Substitutions in a minibinder against a DUF2750 protein

A lone arginine stands among many aspartates and glutamates at the site examined here, which also includes hydrophobic and aromatic side chains on strands and loops. The target is a DUF2750 domain-containing protein from Alcanivoracaceae, possibly a single domain of it, and the binder is a 93-residue minibinder. All structures and binding changes described here are computed, and none has been observed experimentally.

Target sequence: MTYSLDSTQLRKAMSLPADERYDYFVKQAVTHNEIWSLAQGDDWVALRAEDEECLPVWPHPDMAAAWAGDDWAGYSPAVIHLDVWLERWLPGMTDDETSVAIMPGDDDESVVVSPGELQQSLVAAMLEIKPKKG

Starting binder sequence: RKTLKLVPFREELREAETPEERQLIALMEQIFRFSRPPDEESAREKLEFVREALELARRVYEKRPSEEIAGLIRILERRERRLERIIAEFERQ

Folding the sequences together gives this model.
Amino acid sequence: MTYSLDSTQLRKAMSLPADERYDYFVKQAVTHNEIWSLAQGDDWVALRAEDEECLPVWPHPDMAAAWAGDDWAGYSPAVIHLDVWLERWLPGMTDDETSVAIMPGDDDESVVVSPGELQQSLVAAMLEIKPKKG
Amino acid sequence: RKTLKLVPFREELREAETPEERQLIALMEQIFRFSRPPDEESAREKLEFVREALELARRVYEKRPSEEIAGLIRILERRERRLERIIAEFERQ
């Protein structure tokens, strides 16, 4: 079950500068335990940034849907829960030399980070947000 | 941390004008980005598709150089090396 996000909150978040969208993504993903991307069956969206292959991610399905354009007709938001993301996806993407594009906006730009760097940011946020459970 | 422009993987060949560009698009449909081949036969089949795509991409680049094709070539070369490592791992078992 996905947390509520109205259109005003969506527009505000998606209008942030890329560096701020990175921080926003990390906080939301840790708070709600959800990573969203776009998929059609088993095929996930693939993007290129310079010469790096990357997977785009958002903290909410409506943000992923808002970004999707004509080239991604037939793809729909698909969730990767935070534990599966950390345990299976990020290690697999390290093996495949695939980077992560964090919360692409209307300008088709985002912070692009290695799986290892993203893992460090998420773990640090987990310690900061949920220190008693740590 | 770098902010980078994102390009759909398929967009650089979206308006293919030559038979070779159309062939390259068809081969890209056979290449999966995020799945590890489950066995040696599947890995070898995928490697063949990557090598065919590389050959075509290099010919396309030679006739009509672009950064979009150069980037695709670099991605395909990385995928080729990854598949070669995967096959070597299967052979050691």
């Amino acid at each position: 079950m996905t947390y509520s996000l109205d259109s005003t909150q969506l527009r505000k978040a998606m209008s942030l500068p890329a560096d701020e969208r990175y921080d926003y993504f990390v906080k939301q993903a840790v708070t709600h335990n959800e990573i969203w991307s776009l998929a059609q069956g088993d095929d996930w969206v693939a993007l290129r940034a310079e010469d790096e292959e990357c997977l785009p991610v958002w903290p909410h399905p409506d943000m992923a849907a808002a970004w999707a354009g004509d080239d991604w007709a037939g793809y729909s938001p698909a969730v990767i829960h935070l534990d599966v993301w950390l345990e299976r996806w990020l290690p697999g993407m390290t093996d495949d030399e695939t980077s992560v594009a964090i919360m692409p906006g209307d300008d088709d730009e985002s912070v692009v980070v290695s799986p290892g760097e993203l893992q460090q940011s998420l773990v640090a946020a987990m310690l900061e947000i949920k220190p008693k459970k740590g | 941390r770098k902010t980078l422009k994102l390009v759909p993987f398929r967009e650089e060949l979206r308006e293919a004008e030559t038979p070779e560009e159309r062939q390259l698009i068809a081969l890209m449909e056979q290449i999966f980005r995020f799945s590890r081949p489950p066995d040696e036969e599947s890995a070898r089949e995928k490697l063949e598709f990557v090598r065919e795509a590389l050959e075509l991409a290099r010919r396309v680049y030679e006739k009509r150089p672009s950064e979009e094709i150069a980037g695709l070539i670099r991605i395909l070369e990385r995928r080729e090396r990854r598949l070669e490592r995967i096959i070597a791992e299967f052979e050691r078992q």

The arginine is the target's R48. Each step makes substitutions in the binder and compares the variant with the parent sequence, meaning the best design up to that point.

Step 1 makes R82N in the binder's third helix. The starting design has no reliably placed complex, so R82 has no assignable contacts. Taken alone, the R82N variant may well bind more tightly than its parent, according to the prediction. N82 rests against target D95 and hydrogen-bonds to its backbone. A short amide may suit this close approach better than a long, flexible arginine. R82N is carried forward.

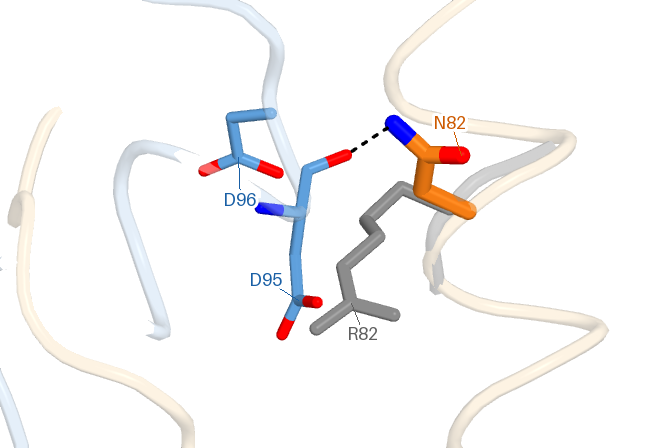
R82N near target D95 and D96, with the old side chain in gray, the new one in orange and target residues in blue. Only one of the repeated predictions is pictured each time, with dashes for its possible hydrogen bonds; the text counts only contacts that most of the models share.

Step 2 makes P38E, replacing a loop proline that lies against target R88. The variant's predicted engagement with the target fades. The complex is no longer placed with confidence, although a glutamate could in principle pair with that arginine. Proline restricts the backbone, and its loss may loosen the loop. P38 is retained.

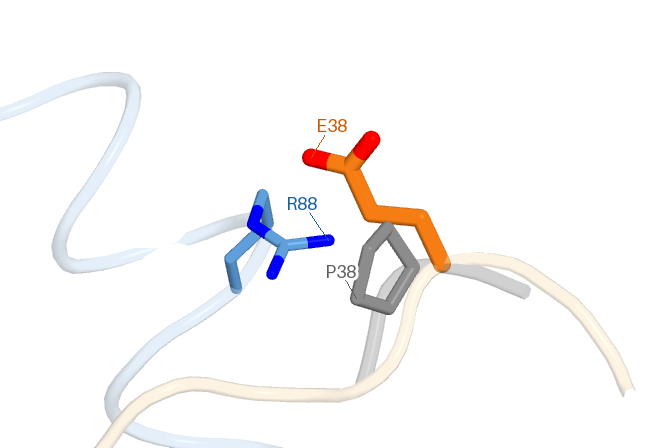
P38E beside target R88.

Step 3 makes R79Y in the third helix, where the arginine forms salt bridges with target E53 and D96. Computed affinity decreases relative to the parent sequence. No dependable binding arrangement emerges for the variant. Tyrosine lacks the positive charge that complements these carboxylates, which probably accounts for the loss. R79 stays.

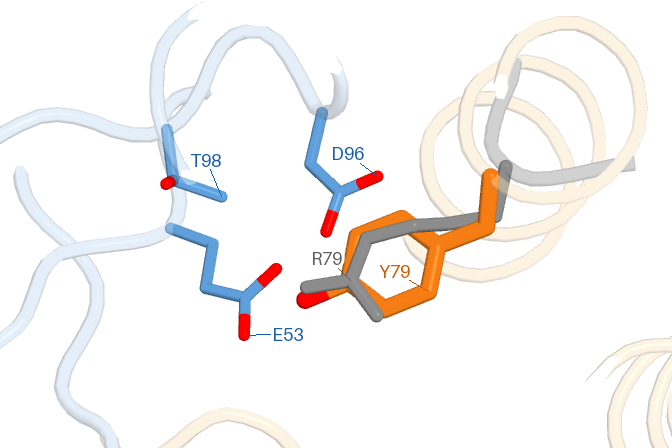
R79Y with target E53, D96 and T98.

Step 4 makes F34N, replacing a loop phenylalanine that sits against target W44, A46, L55, W89 and M93. All told, the variant is predicted to bind more strongly. N34 itself holds no consistent contact, but the interface shifts around it. Binder P8 now meets target L47, and binder R10 lies against target W72 and hydrogen-bonds to the backbone of D71. Binder V7 leaves target R48, binder F9 loses a backbone hydrogen bond with target A46, and binder E29 is no longer close to the like-charged target D43. The gain may come from this rearrangement, since the asparagine offers little directly. F34N enters the parent sequence.

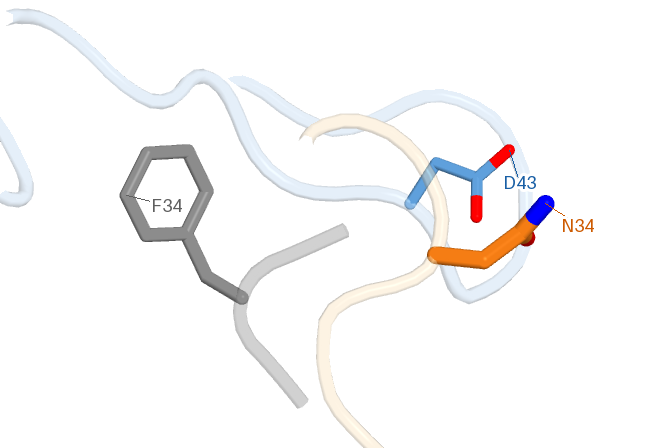
F34N near target D43.

Step 5 makes P8A in the loop after the binder's first strand, where the proline touches target L47 and W72. Modeling suggests that the binder gains affinity. A8 keeps the W72 contact and gives up L47, so the contacts do not explain the gain. A less constrained backbone may let the loop settle more easily. P8A is kept.

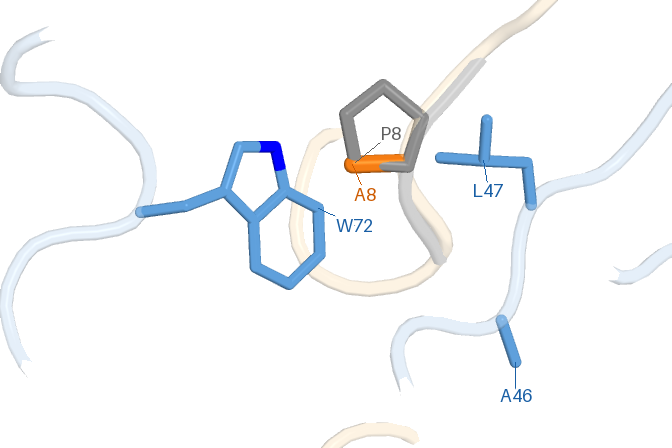
P8A with target A46, L47 and W72.

Step 6 combines R10W and R74D. Binder R10 rests on target W72 and hydrogen-bonds to the D71 backbone, while R74, in the third helix, forms a salt bridge with target D51. The pair is predicted to reduce affinity sharply, and the binder's position becomes uncertain. Tryptophan may be unable to reproduce the arginine's hydrogen bond, and aspartate would face a like charge at D51, but the two effects cannot be separated. Neither substitution is kept.

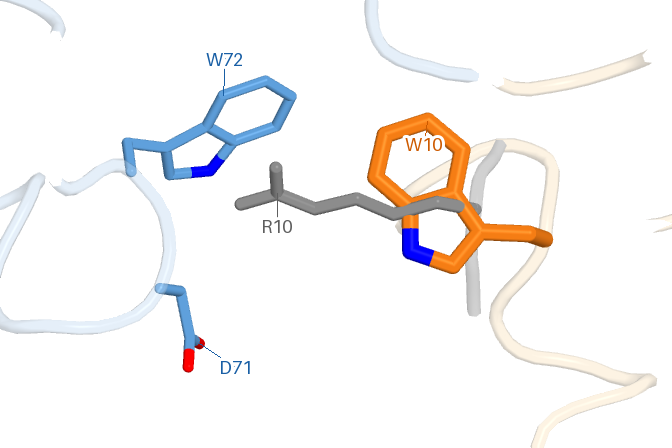
R10W with target D71 and W72.

Step 7 makes E68R in the third helix, where the glutamate's backbone hydrogen-bonds to target R48. The variant is expected to bind about as tightly as the parent sequence. R68 makes the same bond. A contact made through the main chain can survive a reversal of side-chain charge, which plausibly explains the tolerance. The parent keeps E68.

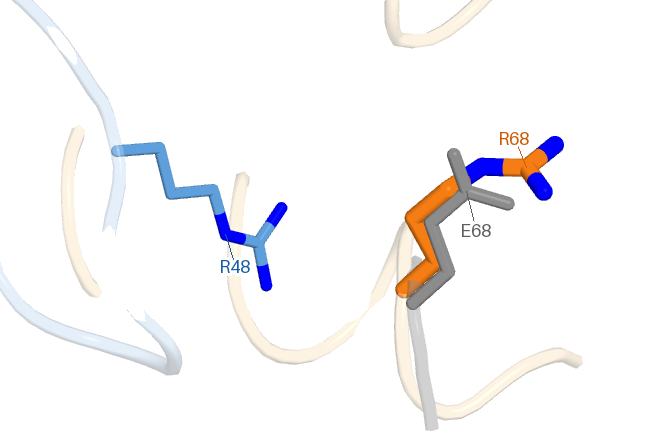
E68R beside target R48.

Step 8 makes E12D, shortening a loop glutamate that lies along target R48 and forms a salt bridge with it. Modelled engagement with the target falls steeply. D12 retains both interactions, but the backbone hydrogen bond from binder E68 to R48 disappears. The shorter side chain may hold the arginine where it cannot serve both partners, though so small a change in contacts only partly explains so large a loss. E12 stays.

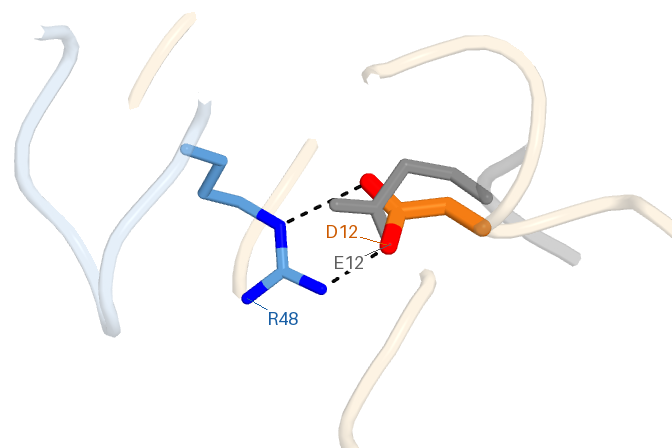
E12D beside target R48.

Step 9 makes F9A, removing a loop aromatic ring that contacts target A46, L47, R48 and E53. Predicted affinity drops far below that of the parent sequence, and the variant has no well-defined position on the target. A methyl group cannot cover the surface that the ring covers, so F9 appears to anchor this loop. It is retained.

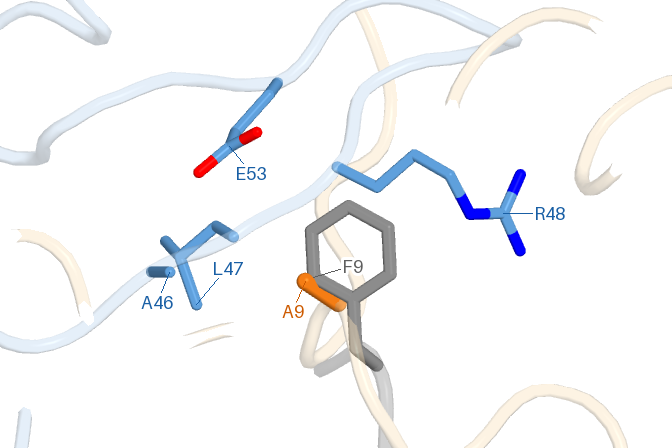
F9A with target A46, L47, R48 and E53.

Step 10 combines R33K and N34F. Binder R33 lies against target D43 and forms a salt bridge with it, while N34 only grazes that residue. Overall, the variant binds more strongly in the model. K33 preserves the salt bridge. F34 makes a backbone-to-backbone hydrogen bond with target W44 and nestles among W44, A46, E53, C54, L55, M93 and T98. Binder S35 also reaches target D43, and binder E11 no longer sits near the like-charged target D71.

Burial of the ring is an attractive explanation, but neither substitution is isolated, and removing the same phenylalanine was favorable in step 4. Its value may depend on its surroundings, which now include A8, K33 and a somewhat different set of target neighbors. Both substitutions are carried forward.

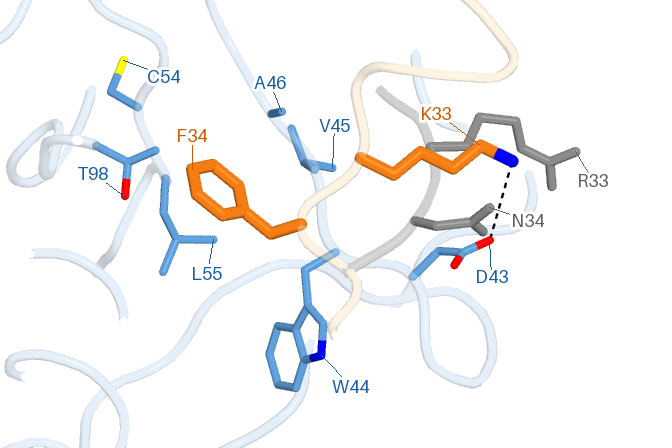
R33K and N34F with target D43, W44, V45, A46, C54, L55 and T98.

Step 11 combines F9Y and N82R. Binder F9 contacts target A46, L47, R48 and E53, and N82 now rests on target D96 and hydrogen-bonds to its backbone. Modeling indicates a large loss of affinity. Y9 only brushes R48, R82 touches D96 without the hydrogen bond, and binder F32 takes up contact with A46 and L47. The added hydroxyl may keep the ring from seating, and the return to arginine undoes step 1, so either could contribute. The parent sequence is unchanged.

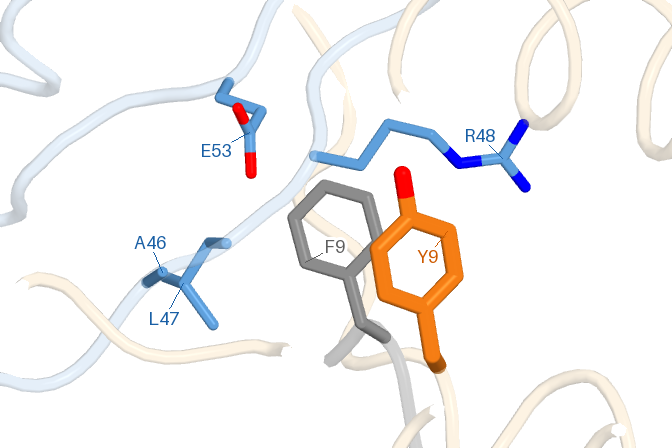
F9Y with target A46, L47, R48 and E53.

Step 12 makes L6I just after the binder's first strand. The leucine touches target L47, A101, P104, D108 and E109 and shares a backbone hydrogen bond with D108. Compared with the parent sequence, L6I is predicted to enhance affinity. I6 keeps that bond and lies against A101, P104 and S110. Elsewhere, binder T3 leaves target A18, and binder K5 loses a hydrogen bond to the backbone of target D107. These contacts give no clear reason for the gain, although a beta-branched residue may favor an extended backbone here. L6I is adopted.

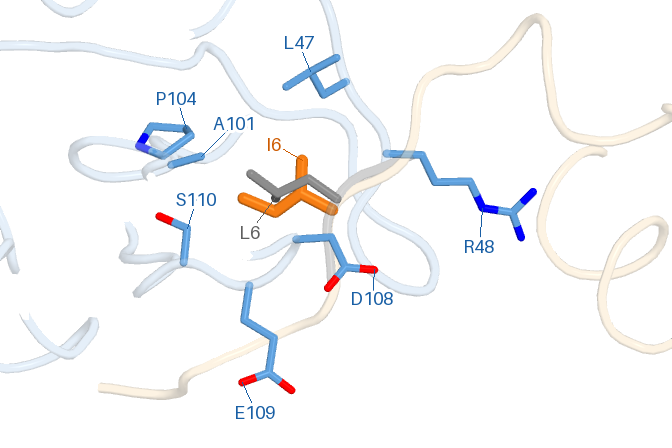
L6I with target L47, A101, P104, D108, E109 and S110.

Step 13 makes R74I, replacing the arginine paired with target D51. By prediction, this variant may well bind as tightly as its parent. I74 touches D51 without a salt bridge, and binder I75 gains contact with target E52. The charge pair therefore seems dispensable, or is offset by the new packing, and its loss alone is unlikely to explain step 6. R74 remains in the parent sequence.

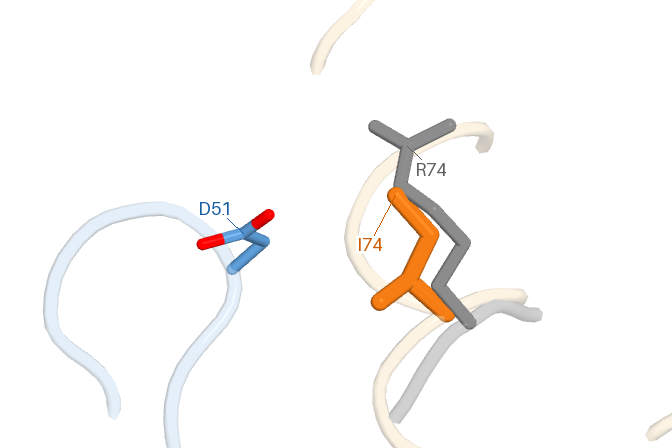
R74I beside target D51.

Step 14 makes R78Y in the third helix. This arginine hydrogen-bonds to the backbone of target D51 and lies against E97 in a salt bridge. The variant's computed engagement weakens greatly. Y78 makes only glancing contact with E97, and binder I6 loses target S110, while binder T3 regains target A18. Arginine probably ties two acidic loops together in a way that a neutral, rigid ring cannot. R78 stays.

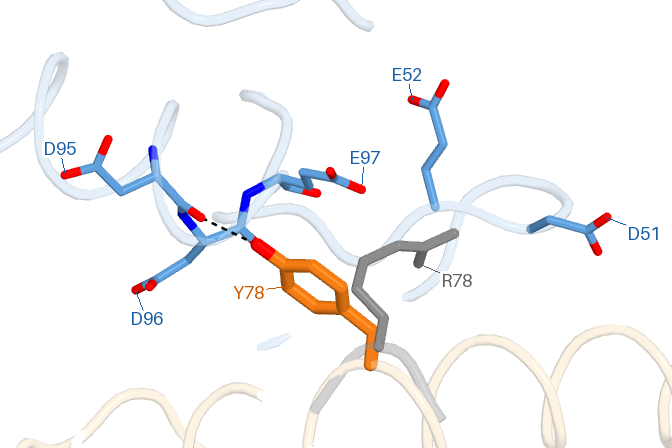
R78Y with target D51, E52, D95, D96 and E97.

Step 15 combines E68A and R79F. Binder E68 bonds through its backbone to target R48, and R79 lies against target E53 in a salt bridge. Predicted affinity decreases relative to the parent sequence. The binder adopts a different pose, with A68 against target M126 and E128 and F79 against target E87. Given steps 3 and 7, loss of the charge at position 79 is the likelier cause, although this variant does not isolate it. Both substitutions are dropped.

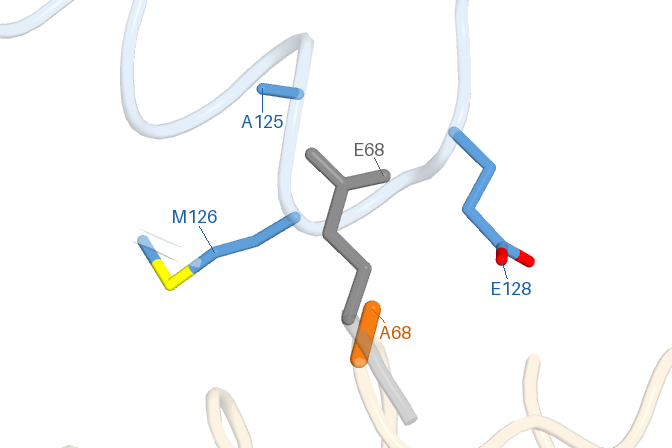
E68A with target A125, M126 and E128.

Step 16 combines R1A and F9L. Binder R1 rests on target Y22 and V111 and forms a salt bridge with D23, while F9 occupies its place by target A46, L47, R48 and E53. In sum, the variant is expected to bind much more weakly. A1 instead touches target V113 and makes a backbone hydrogen bond to E117. L9 reaches only R48, and binder A8 and R10 both lose target W72. Leucine may be too poor a match for the ring to hold the loop in place, but the lost R1 salt bridge could also contribute. Neither substitution is kept.

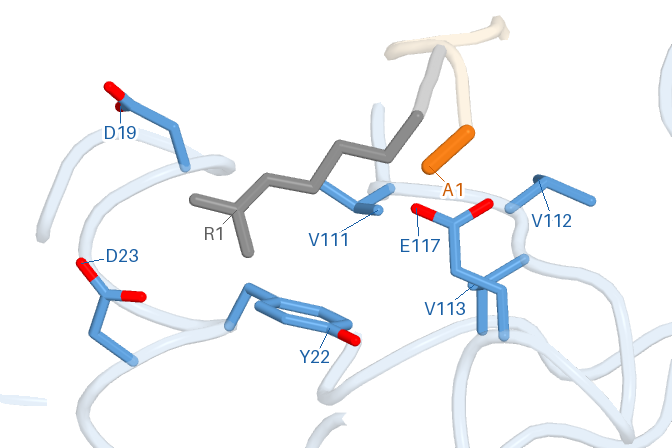
R1A with target Y22, D23, V111, V113 and E117.

Step 17 makes L4G in the binder's first strand. The leucine contacts target A49, E50 and V112, and its backbone hydrogen-bonds to that of S110. Modeling suggests that the binder roughly retains its affinity. G4 loses the side-chain contacts but keeps the hydrogen bond, so main-chain pairing appears to matter more than packing at this position. The parent keeps L4.

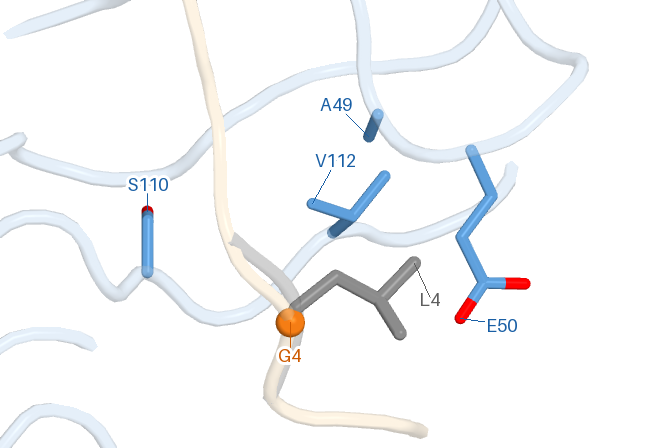
L4G with target A49, E50, S110 and V112.

Step 18 makes R79Q, replacing the arginine that forms a salt bridge with target E53. The substitution is predicted to reduce affinity. Q79 hydrogen-bonds to E53, binder I75 loses contact with that residue, and binder F34 trades target V45 for W44 and M93. A neutral hydrogen bond seems not to replace the charge pair, consistent with the tyrosine and phenylalanine variants at this position. R79 is retained.

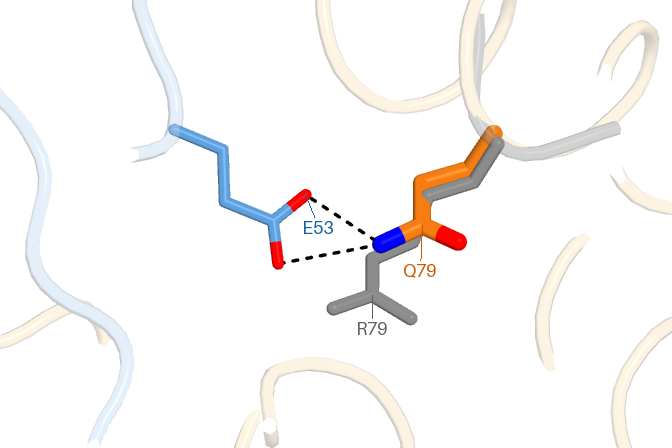
R79Q beside target E53.

The best design overall is the one from step 12. It differs from the start by L6I, P8A, R33K and R82N, with F34 removed and later restored. It is predicted to bind far better than the starting design, and its interface is modelled with confidence.

Final binder sequence: RKTLKIVAFREELREAETPEERQLIALMEQIFKFSRPPDEESAREKLEFVREALELARRVYEKRPSEEIAGLIRILERRERNLERIIAEFERQ

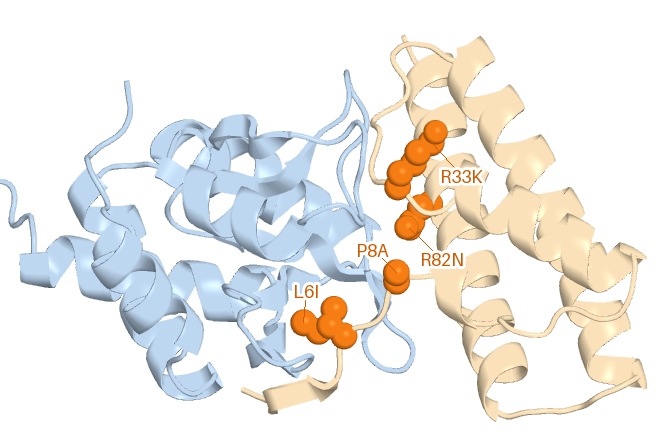
The final complex, with the target in pale blue, the binder in pale orange and side chains that differ from the start as orange spheres.

The predictions favor a binder whose N-terminal segment pairs with the target backbone, through K2 to target V112, L4 to S110, I6 to D108 and V7 to R48. Along this segment, isoleucine is preferred to leucine at position 6 and alanine to proline at position 8, while the side chain at position 4 is dispensable. Around target R48, the model favors phenylalanine at binder position 9 and the full length of glutamate at position 12. A second phenylalanine, at position 34, sits by target V45, A46 and L55 next to the K33 salt bridge with target D43, although its benefit appears to depend on context.

On the acidic loops, the predictions favor arginine at binder position 78 for target D51 and E97, arginine at 79 for target E53, and asparagine at 82 for the backbone near target D95 and D96. Position 68 tolerates arginine and position 74 isoleucine, while the roles of binder R1 and R10 are not tested in isolation. The changes the predictions disfavor are shrinking F9, shortening E12, replacing P38 with glutamate, and exchanging R78 or R79 for the neutral side chains tried. Tyrosine and leucine at position 9 also appear unsuitable, though each is tested only alongside another substitution.